How does a protein grip a surface that is part exposed backbone and part grease? The target, a Tsi6 family immunity protein from an unclassified Microbulbifer, presents a loop with open hydrogen-bonding groups beside helices bearing both hydrophobic and positively charged side chains. All structures and binding effects described here come from prediction, not from measurement.

Target sequence: MNYSDVEDCADRALEAVVGLESKHGKSPVLESIKNQMIFVRDNARVGKNPVDELPDGKSFTFGILSSREFASPEELLVKEKLNRVARLLF

Starting nanobody: QVQLVESGGGLVQPGGSLRLSCAASGFSSRGNILGWFRQDPGKEREFVAALAWGEGDTAYADSVKGRFTISRDNAKNTLYLQMNNPKPEDTAVYYCARNRSGVFLDGEEYYAYWGQGTQVTVSS

Co-folded model of the target and the binder:
């Protein structure tokens, strides 16, 4: 895992999610995705694998949530940024 | 040891319903994302639906949204696919699959564990 790439990719995805929030307002889905990107970025920043830092039995859900909730062209661009984070975490 | 066993496949008429089951075992300390894929002869496996086991969140392929429902029974360690209003194009072998990575991705290459498959045939 390249922690610098994970940090950068998560930070860019976070900025994009904040941009959606600014346009559409807060929602539980956007808040969850935002918190997950902060968790990924902050653990990668200190050289920790974000997947290993999850509690037992938990998964990152930002991919499921964005697949379910994101449909507009702008939202699909953000979903792709989130998918890049997921690929780096795999 | 991870094991996935599908059941419930068969013949169904268009507009009917069918429920597939997948008995799952061997969950790890990492998160589990379980899903259904399907495959026509000579083609790659196609994503149908997924569920994050711990969280309960679900996602669907566009082709099945509003018709199929993925669900789980934690007590029985069983994943379900409820297939309502099936169409002839839903005819396929359906596979239960597990991704242990802790992140959701919809490509078959991200799933390391697979059941044997169960045939679903929608009459035309």
């Amino acid at each position: 895992m390249n922690y610098s790439d994970v940090e950068d990719c998560a930070d860019r995805a976070l900025e994009a999610v904040v941009g959606l929030e600014s346009k559409h307002g807060k929602s539980p889905v956007l808040e969850s995705i935002k918190n997950q990107m902060i968790f990924v970025r902050d653990n990668a920043r200190v050289g920790k694998n974000p997947v290993d830092e999850l509690p037992d039995g938990k998964s990152f859900t930002f991919g499921i949530l964005s697949s379910r909730e994101f449909a507009s062209p702008e939202e699909l661009l953000v979903k792709e940024k989130l998918n890049r984070v997921a690929r780096l975490l795999f | 040891q991870v094991q996935l066993v599908e059941s419930g496949g068969g013949l169904v008429q268009p507009g009917g319903s069918l429920r597939l089951s997948c008995a799952a075992s061997g969950f790890s300390s990492r998160g589990n994302i379980l899903g259904w894929f399907r495959q026509d002869p000579g083609k790659e496996r196609e994503f149908v639906a997924a569920l994050a086991w711990g969280e309960g969140d679900t996602a669907y392929a566009d082709s099945v949204k509003g018709r199929f429902t993925i669900s789980r029974d934690n007590a029985k360690n069983t994943l379900y696919l409820q297939m309502n209003n099936p169409k002839p194009e839903d005819t396929a072998v359906y596979y239960c699959a597990r991704n242990r990575s802790g992140v959701f991705l919809d490509g078959e290459e991200y799933y390391a564990y697979w059941g044997q498959g169960t045939q679903v045939t929608v009459s035309s």

Numbering runs sequentially along each chain, not by an antibody scheme. At the start, the binder's CDR1 loop pairs with the backbone of target Gly57 and Lys58, CDR2 reaches from that loop to target Ile64 and Arg68, and CDR3 covers the patch around target Phe90. Each mutant is made from, and compared with, the best design so far, called the reference.

Q: What happens with glutamine in place of Glu55, in the binder's CDR2?

A: The mutant is a better predicted binder and becomes the reference. Glutamine keeps the hydrogen bond to the backbone of target Ser59 and still lies against Lys58 and Thr61, though packing with Ser59 lapses. No contact is added, so perhaps a neutral amide is simply cheaper to withdraw from water than a carboxylate.

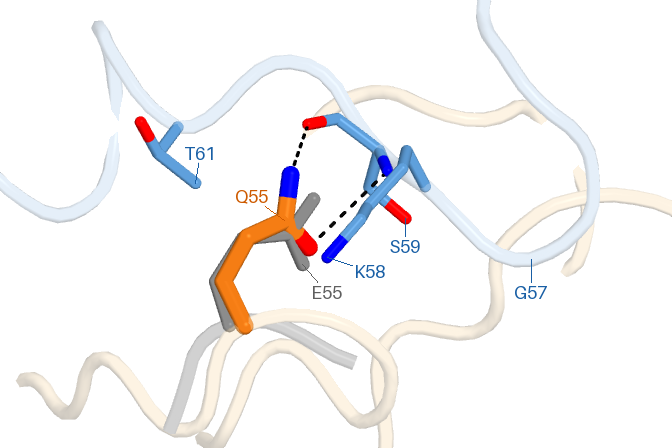
Glutamine (orange) in place of Glu55 (gray), with target Lys58, Ser59 and Thr61 in blue. Only one of the repeated predictions is pictured each time, with dashes for its possible hydrogen bonds; the text follows the consensus of the predictions, so the two can differ.

Q: How about serine in place of Arg30, in CDR1?

A: Predicted binding is about the same, and the reference stays. Arginine touches target Val51 and forms a salt bridge with Asp52, while serine finds no lasting partner. That bridge seems to be worth little, as is common where water competes for the charges.

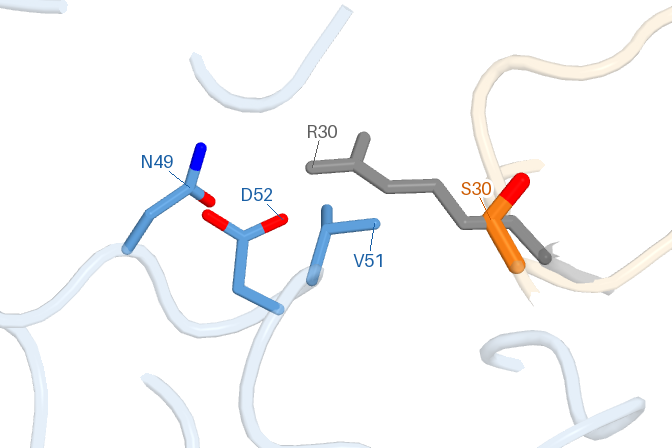
Serine in place of Arg30, with target Asn49, Val51 and Asp52.

Q: And serine in place of Gln55, in CDR2?

A: This mutant is predicted to bind far more weakly. Glutamine spans target Lys58 and Thr61 and bonds to the Ser59 backbone; with serine, the binder cannot be placed reliably. Serine is plausibly too short for the job, but there are no trustworthy new contacts to confirm it.

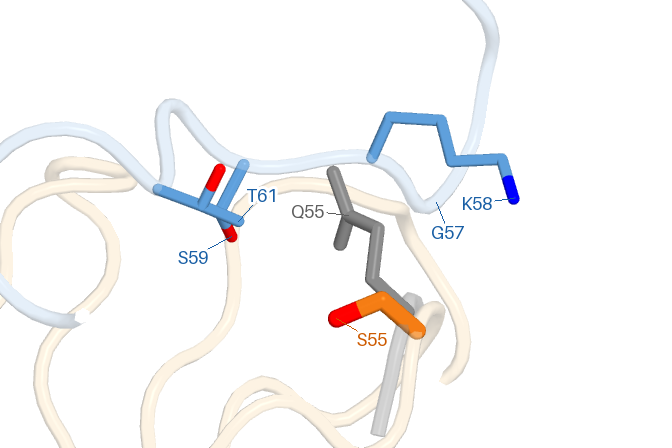
Serine in place of Gln55, laid onto the earlier pose beside target Lys58, Ser59 and Thr61.

Q: Suppose CDR1 takes threonine in place of Arg30 and arginine in place of Asn32, while CDR3 takes leucine in place of Asn99 and asparagine in place of Gly102?

A: The predicted effect is roughly neutral, so none is kept. Binder Leu99 rests on target Phe90, and binder Asn102 meets target Ser59 while preserving the backbone bond to Phe60. CDR1, however, gives up its links to target Asp52 and Ser59. Gains and losses may cancel.

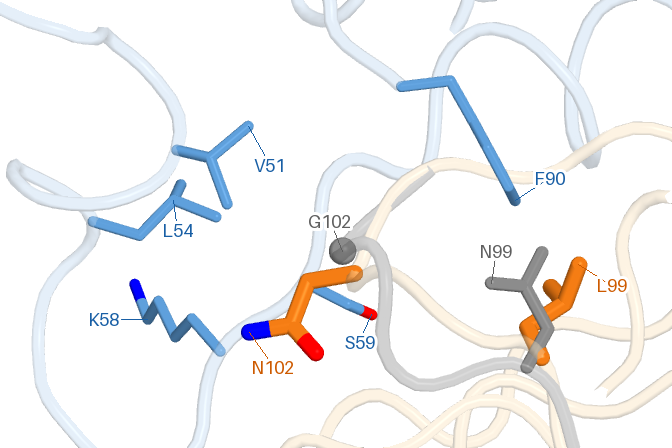
Asparagine in place of Gly102 and leucine in place of Asn99, with target Ser59 and Phe90.

Q: What does arginine in place of Ser101 do in CDR3?

A: It is expected to help, and it is carried forward. Both residues touch target Phe90, but arginine's long aliphatic stem may cover the ring better. Its neighbors gain too: binder Arg100 now reaches that ring, and binder Leu105 meets target Asn83.

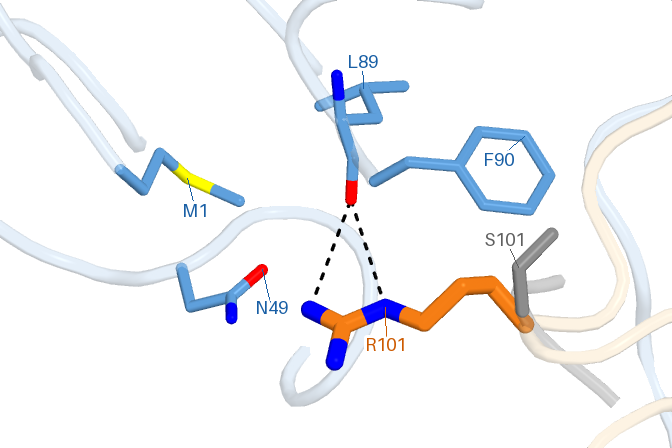
Arginine in place of Ser101, with target Leu89 and Phe90.

Q: What about tryptophan in place of Asp57, in CDR2?

A: The result is a much poorer predicted binder. The indole spreads over target Thr61, Ile64, Leu65 and Arg68, but aspartate's salt bridge to Arg68 is gone. Broader packing apparently cannot pay for this charge pair.

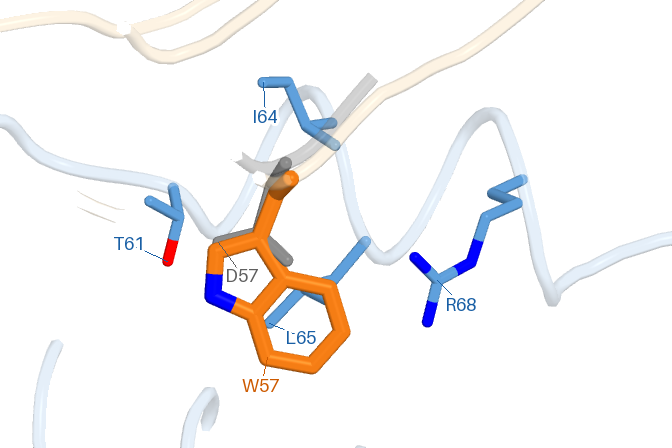
Tryptophan in place of Asp57, with target Thr61, Ile64, Leu65 and Arg68.

Q: What if CDR2 has valine in place of Leu51 and tryptophan in place of Asp57, and CDR3 has isoleucine in place of Val103 and glycine in place of Leu105?

A: The combination is far inferior by the score. Isoleucine adds contact with target Phe60 and Phe62, but glycine abandons leucine's hold on target Asn83, Ala86, Arg87 and Phe90. Target Arg68 loses its salt bridge and now has binder Lys65, a like charge, nearby. The blame cannot be assigned to any single substitution.

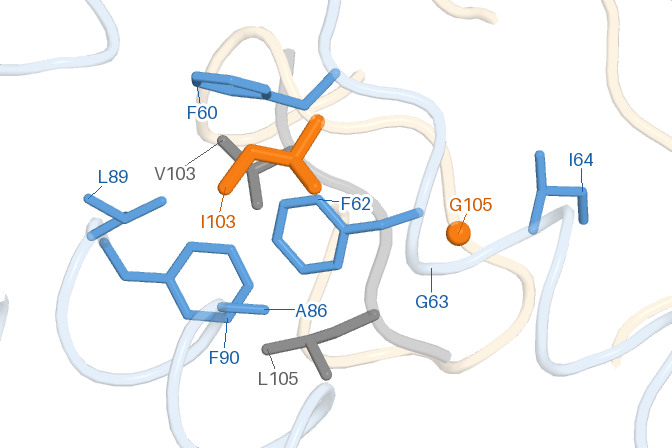
Isoleucine in place of Val103 and glycine in place of Leu105, with target Phe60, Ile64, Ala86 and Phe90.

Q: How does the binder fare with proline in place of Gly54 in CDR2, plus isoleucine in place of Asn99, glutamate in place of Gly102 and lysine in place of Tyr110 in CDR3?

A: The predicted effect is strongly negative. Proline meets target Gly57 and Lys58, but the binder moves, losing position 102's backbone bond to target Phe60, the packing of positions 99 and 110 on target Phe90, and the bridge to target Arg68. New charges beside a hydrophobic patch are a possible cause, though none is tested alone.

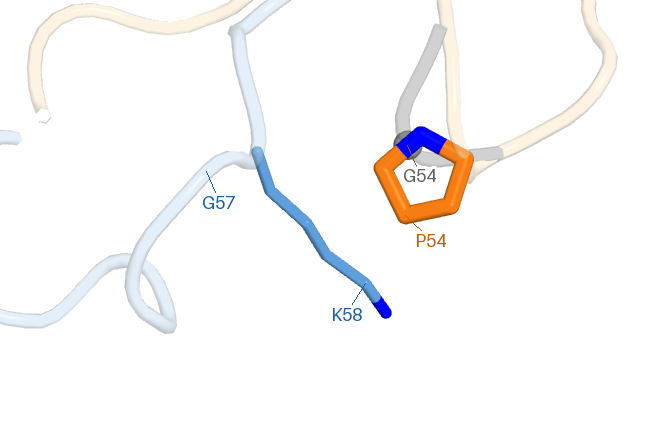
Proline in place of Gly54 beside target Gly57 and Lys58, with the old binder laid onto the new pose.

Q: And serine in place of Gly54, in CDR2?

A: By the score it is about level, and the reference stands. Glycine only grazes target Gly57, and serine only grazes Gly57 and Lys58. There seems to be room for a small side chain, but little for it to do.

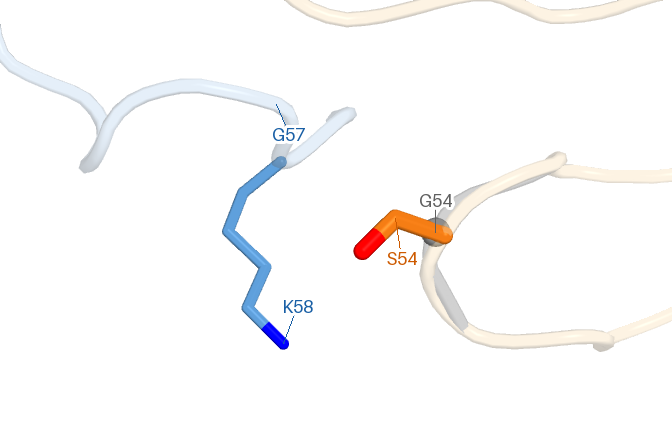
Serine in place of Gly54, with target Gly57 and Lys58.

Q: What follows from phenylalanine in place of Val103, in CDR3?

A: It is expected to hurt badly. Valine nestles among target Ala86, Leu89 and Phe90. The ring reaches target Val51 and Phe60 but leaves Ala86, and binder Gly31 loses its backbone bond to target Lys58. The added bulk probably disturbs the seating of CDR1.

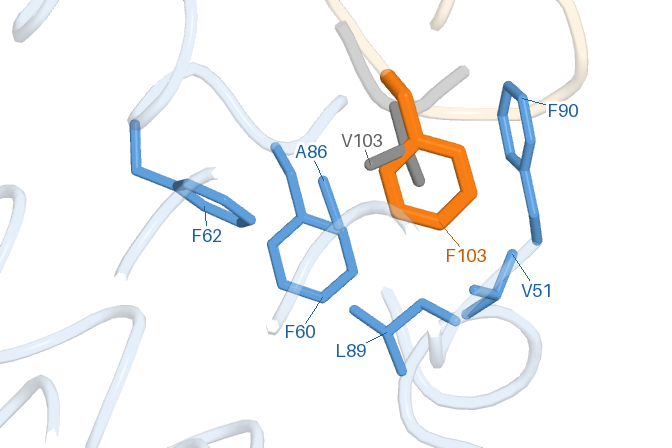
Phenylalanine in place of Val103, with target Val51, Phe60, Ala86, Leu89 and Phe90.

Q: Across the three binder loops, what comes of glutamine in place of Ser29, asparagine in place of Asp57, and phenylalanine in place of both Val103 and Tyr110?

A: This is a far poorer predicted binder. No dependable arrangement of the complex emerges, so new contacts cannot explain it. The mutant does remove the charge facing target Arg68, and it repeats the phenylalanine at 103 that is damaging alone.

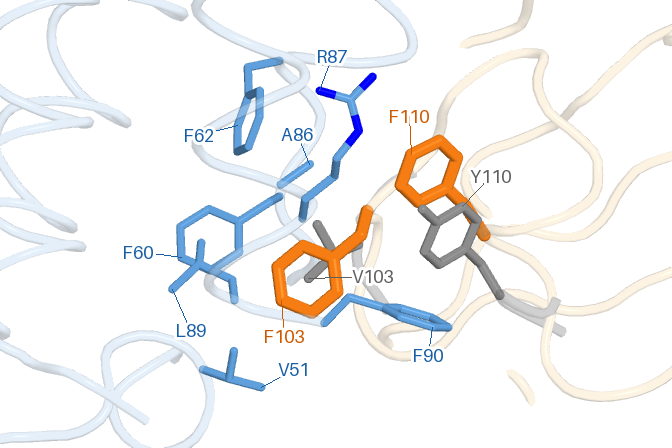
Phenylalanine in place of Val103 and of Tyr110, with target Phe60, Ala86, Arg87 and Phe90.

Q: Again across the three loops, what comes of serine in place of Arg30, serine in place of Gly54, alanine in place of Asn99 and proline in place of Gly102?

A: The mutant is predicted to bind more tightly, and all four substitutions enter the reference. Proline keeps glycine's backbone bond to target Phe60 and adds packing against Val51, Leu54 and Ser59. The serines merely brush the target loop, and alanine gives up contact with target Phe90. Proline, which also stiffens a backbone, is a tempting explanation, but this mutant does not isolate it.

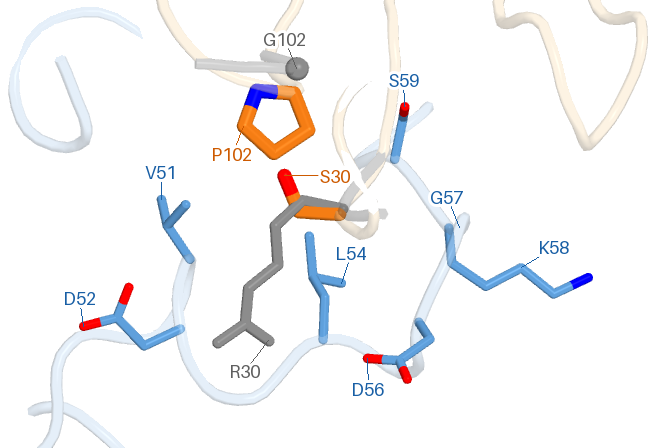
Proline in place of Gly102 and serine in place of Arg30, with target Val51, Asp52, Leu54 and Ser59.

Q: How about asparagine in place of Arg101, in CDR3?

A: Much weaker binding is predicted. Arginine lies on target Phe90, whereas asparagine hardly reaches it or Val51, and CDR1's backbone bonds to target Gly57 and Lys58 disappear. As with the earlier serine, a short polar side chain seems to serve less well than a long one.

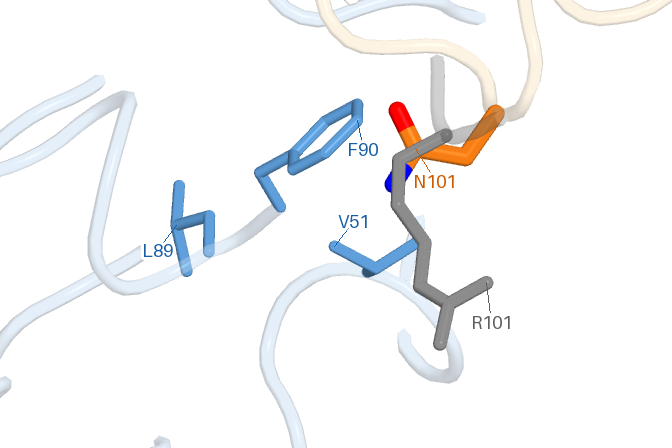
Asparagine in place of Arg101, with target Val51, Leu89 and Phe90.

Q: What happens with leucine in place of Val103, in CDR3?

A: The predicted effect is large and negative. Like phenylalanine, leucine trades target Ala86 for Phe60, and here CDR1 loses its bonds to target Gly57, Lys58 and Ser59. Even one extra carbon, with different branching, appears to upset the fit.

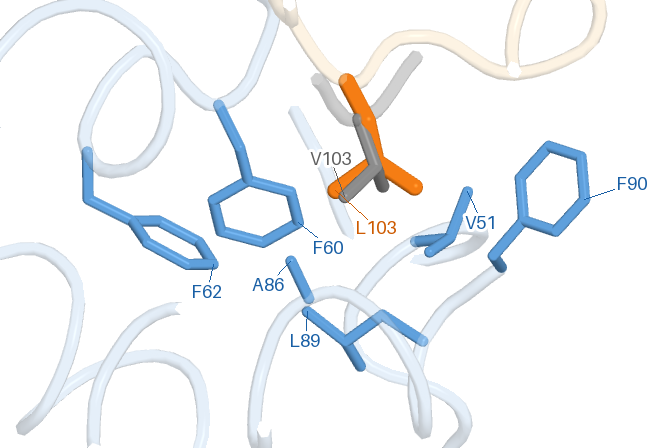
Leucine in place of Val103, with target Phe60, Ala86, Leu89 and Phe90.

Q: Suppose CDR2 takes methionine in place of Ser54, proline in place of Asp57 and glutamine in place of Thr58, and CDR3 takes glycine in place of Leu105?

A: Together they are expected to hurt greatly. Methionine finds target Gly57, but the binder shifts and CDR1's original hydrogen bonds break. The bridge to target Arg68 and leucine's helix packing also vanish; both are plausible causes, and they cannot be separated here.

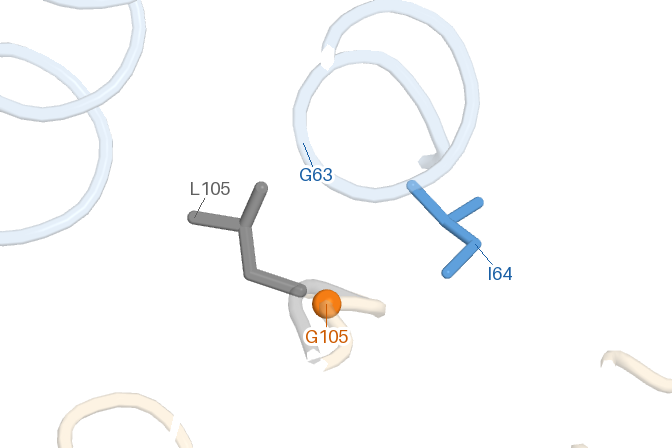
Glycine in place of Leu105 near target Gly63 and Ile64, with the old binder laid onto the new pose.

Q: What does tyrosine in place of Arg100 do in CDR3?

A: It is markedly inferior by the score. Arginine leans on target Phe90, but tyrosine does not stack there or hold any other target contact. CDR1 also loses its bonds to the target loop, suggesting that the rigid ring disturbs more than its own site.

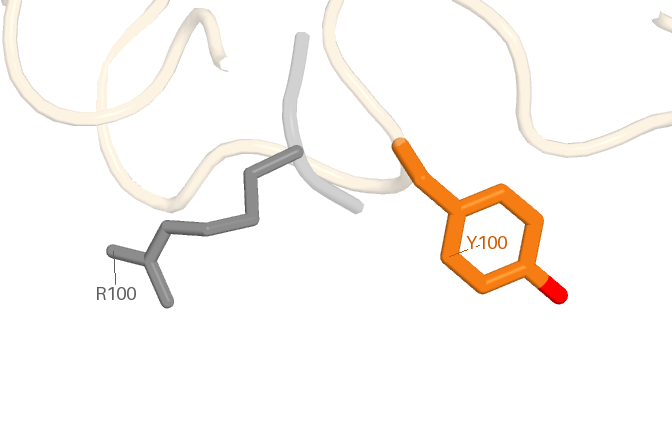
Tyrosine in place of Arg100, with the old binder laid onto the new pose and no target residue near enough to draw.

Q: And arginine in place of Ser30, in CDR1?

A: Little change in binding is expected, and serine stays. Serine skims target Gly57, while arginine rests against Asp52 to no evident benefit. The exchange is thus about neutral in both directions.

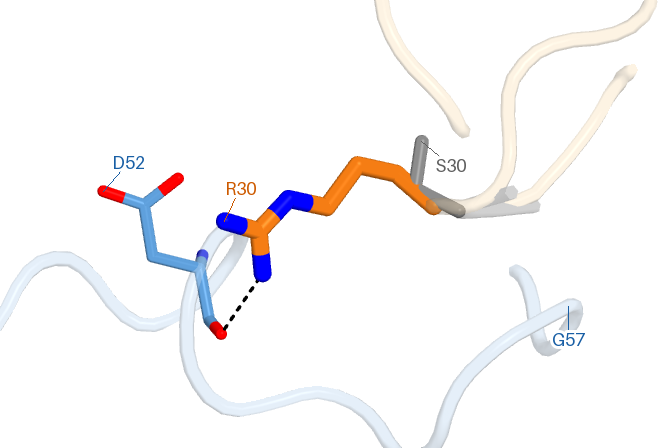
Arginine in place of Ser30, with target Asp52 and Gly57.

Q: What about glutamate in place of Arg100, in CDR3?

A: The mutant is an about equally good predicted binder, so the reference keeps arginine. Despite the reversed charge, glutamate still lies against target Phe90. Set beside tyrosine, this suggests that a flexible methylene stem matters more than the charge at its tip.

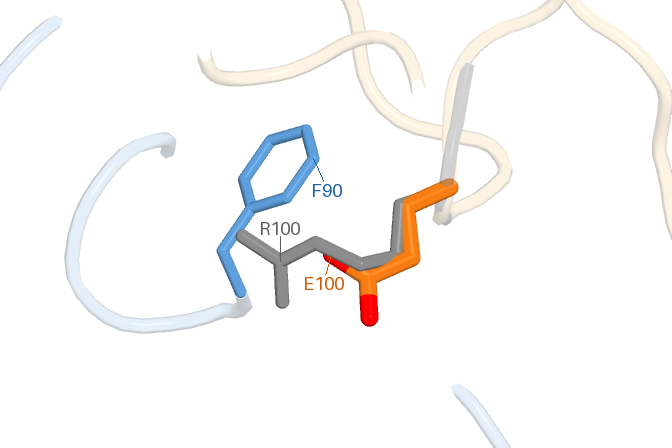
Glutamate in place of Arg100, with target Phe90.

Q: How does valine in place of Pro102 fare in CDR3?

A: This mutant is predicted to bind much more weakly. Valine gives up proline's contacts with target Val51, Leu54 and Ser59 and its backbone bond to Phe60, settling instead among target Phe60, Phe62, Ala86 and Leu89. The binder shifts and CDR1's hydrogen bonds break. Backbone shape probably matters here, since glycine, asparagine and proline all suit turns better than valine does.

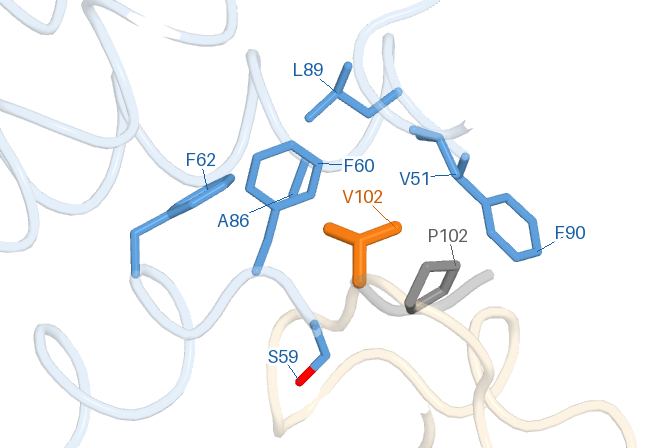
Valine in place of Pro102, with target Val51, Ser59, Phe60, Phe62, Ala86 and Leu89.

The best design overall carries Ser30, Ser54, Gln55, Ala99, Arg101 and Pro102. It is a far better predicted binder than the start, and its interface is modelled with confidence.

Its sequence: QVQLVESGGGLVQPGGSLRLSCAASGFSSSGNILGWFRQDPGKEREFVAALAWSQGDTAYADSVKGRFTISRDNAKNTLYLQMNNPKPEDTAVYYCARARRPVFLDGEEYYAYWGQGTQVTVSS

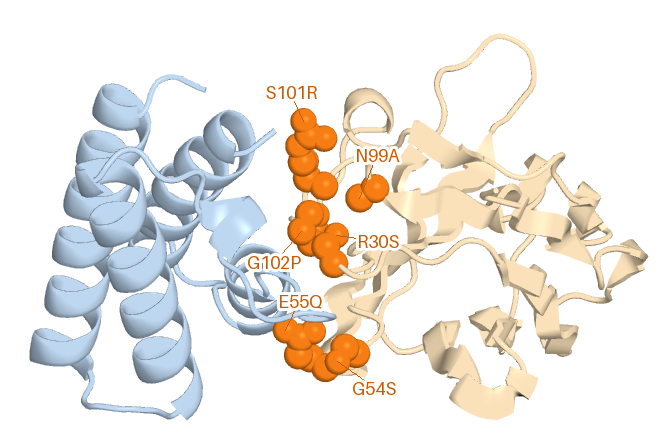
The final complex, with the target pale blue, the binder pale orange and the side chains that differ from the start as orange spheres.

So what does this target want? The predictions favor hydrogen bonds from binder Ser29, Gly31 and Asn32 to target Gly57, Lys58 and Ser59, a backbone pairing that many of the poorest mutants disrupt from a distance. In CDR2 they favor a long neutral amide at 55 and aspartate at 57, facing target Arg68.

In CDR3 they favor long flexible side chains at 100 and 101 against target Phe90, a turn-forming residue such as proline at 102, and compact valine at 103. Binder Phe104, Leu105 and Tyr110 complete the hydrophobic cover, though none is tested alone. Binder position 30 accepts serine or arginine, and 54 glycine or serine.

The predictions argue against shortening binder residues 55 or 101, enlarging 103, putting tyrosine at 100 or valine at 102, and trading the salt bridge at 57 for bulk.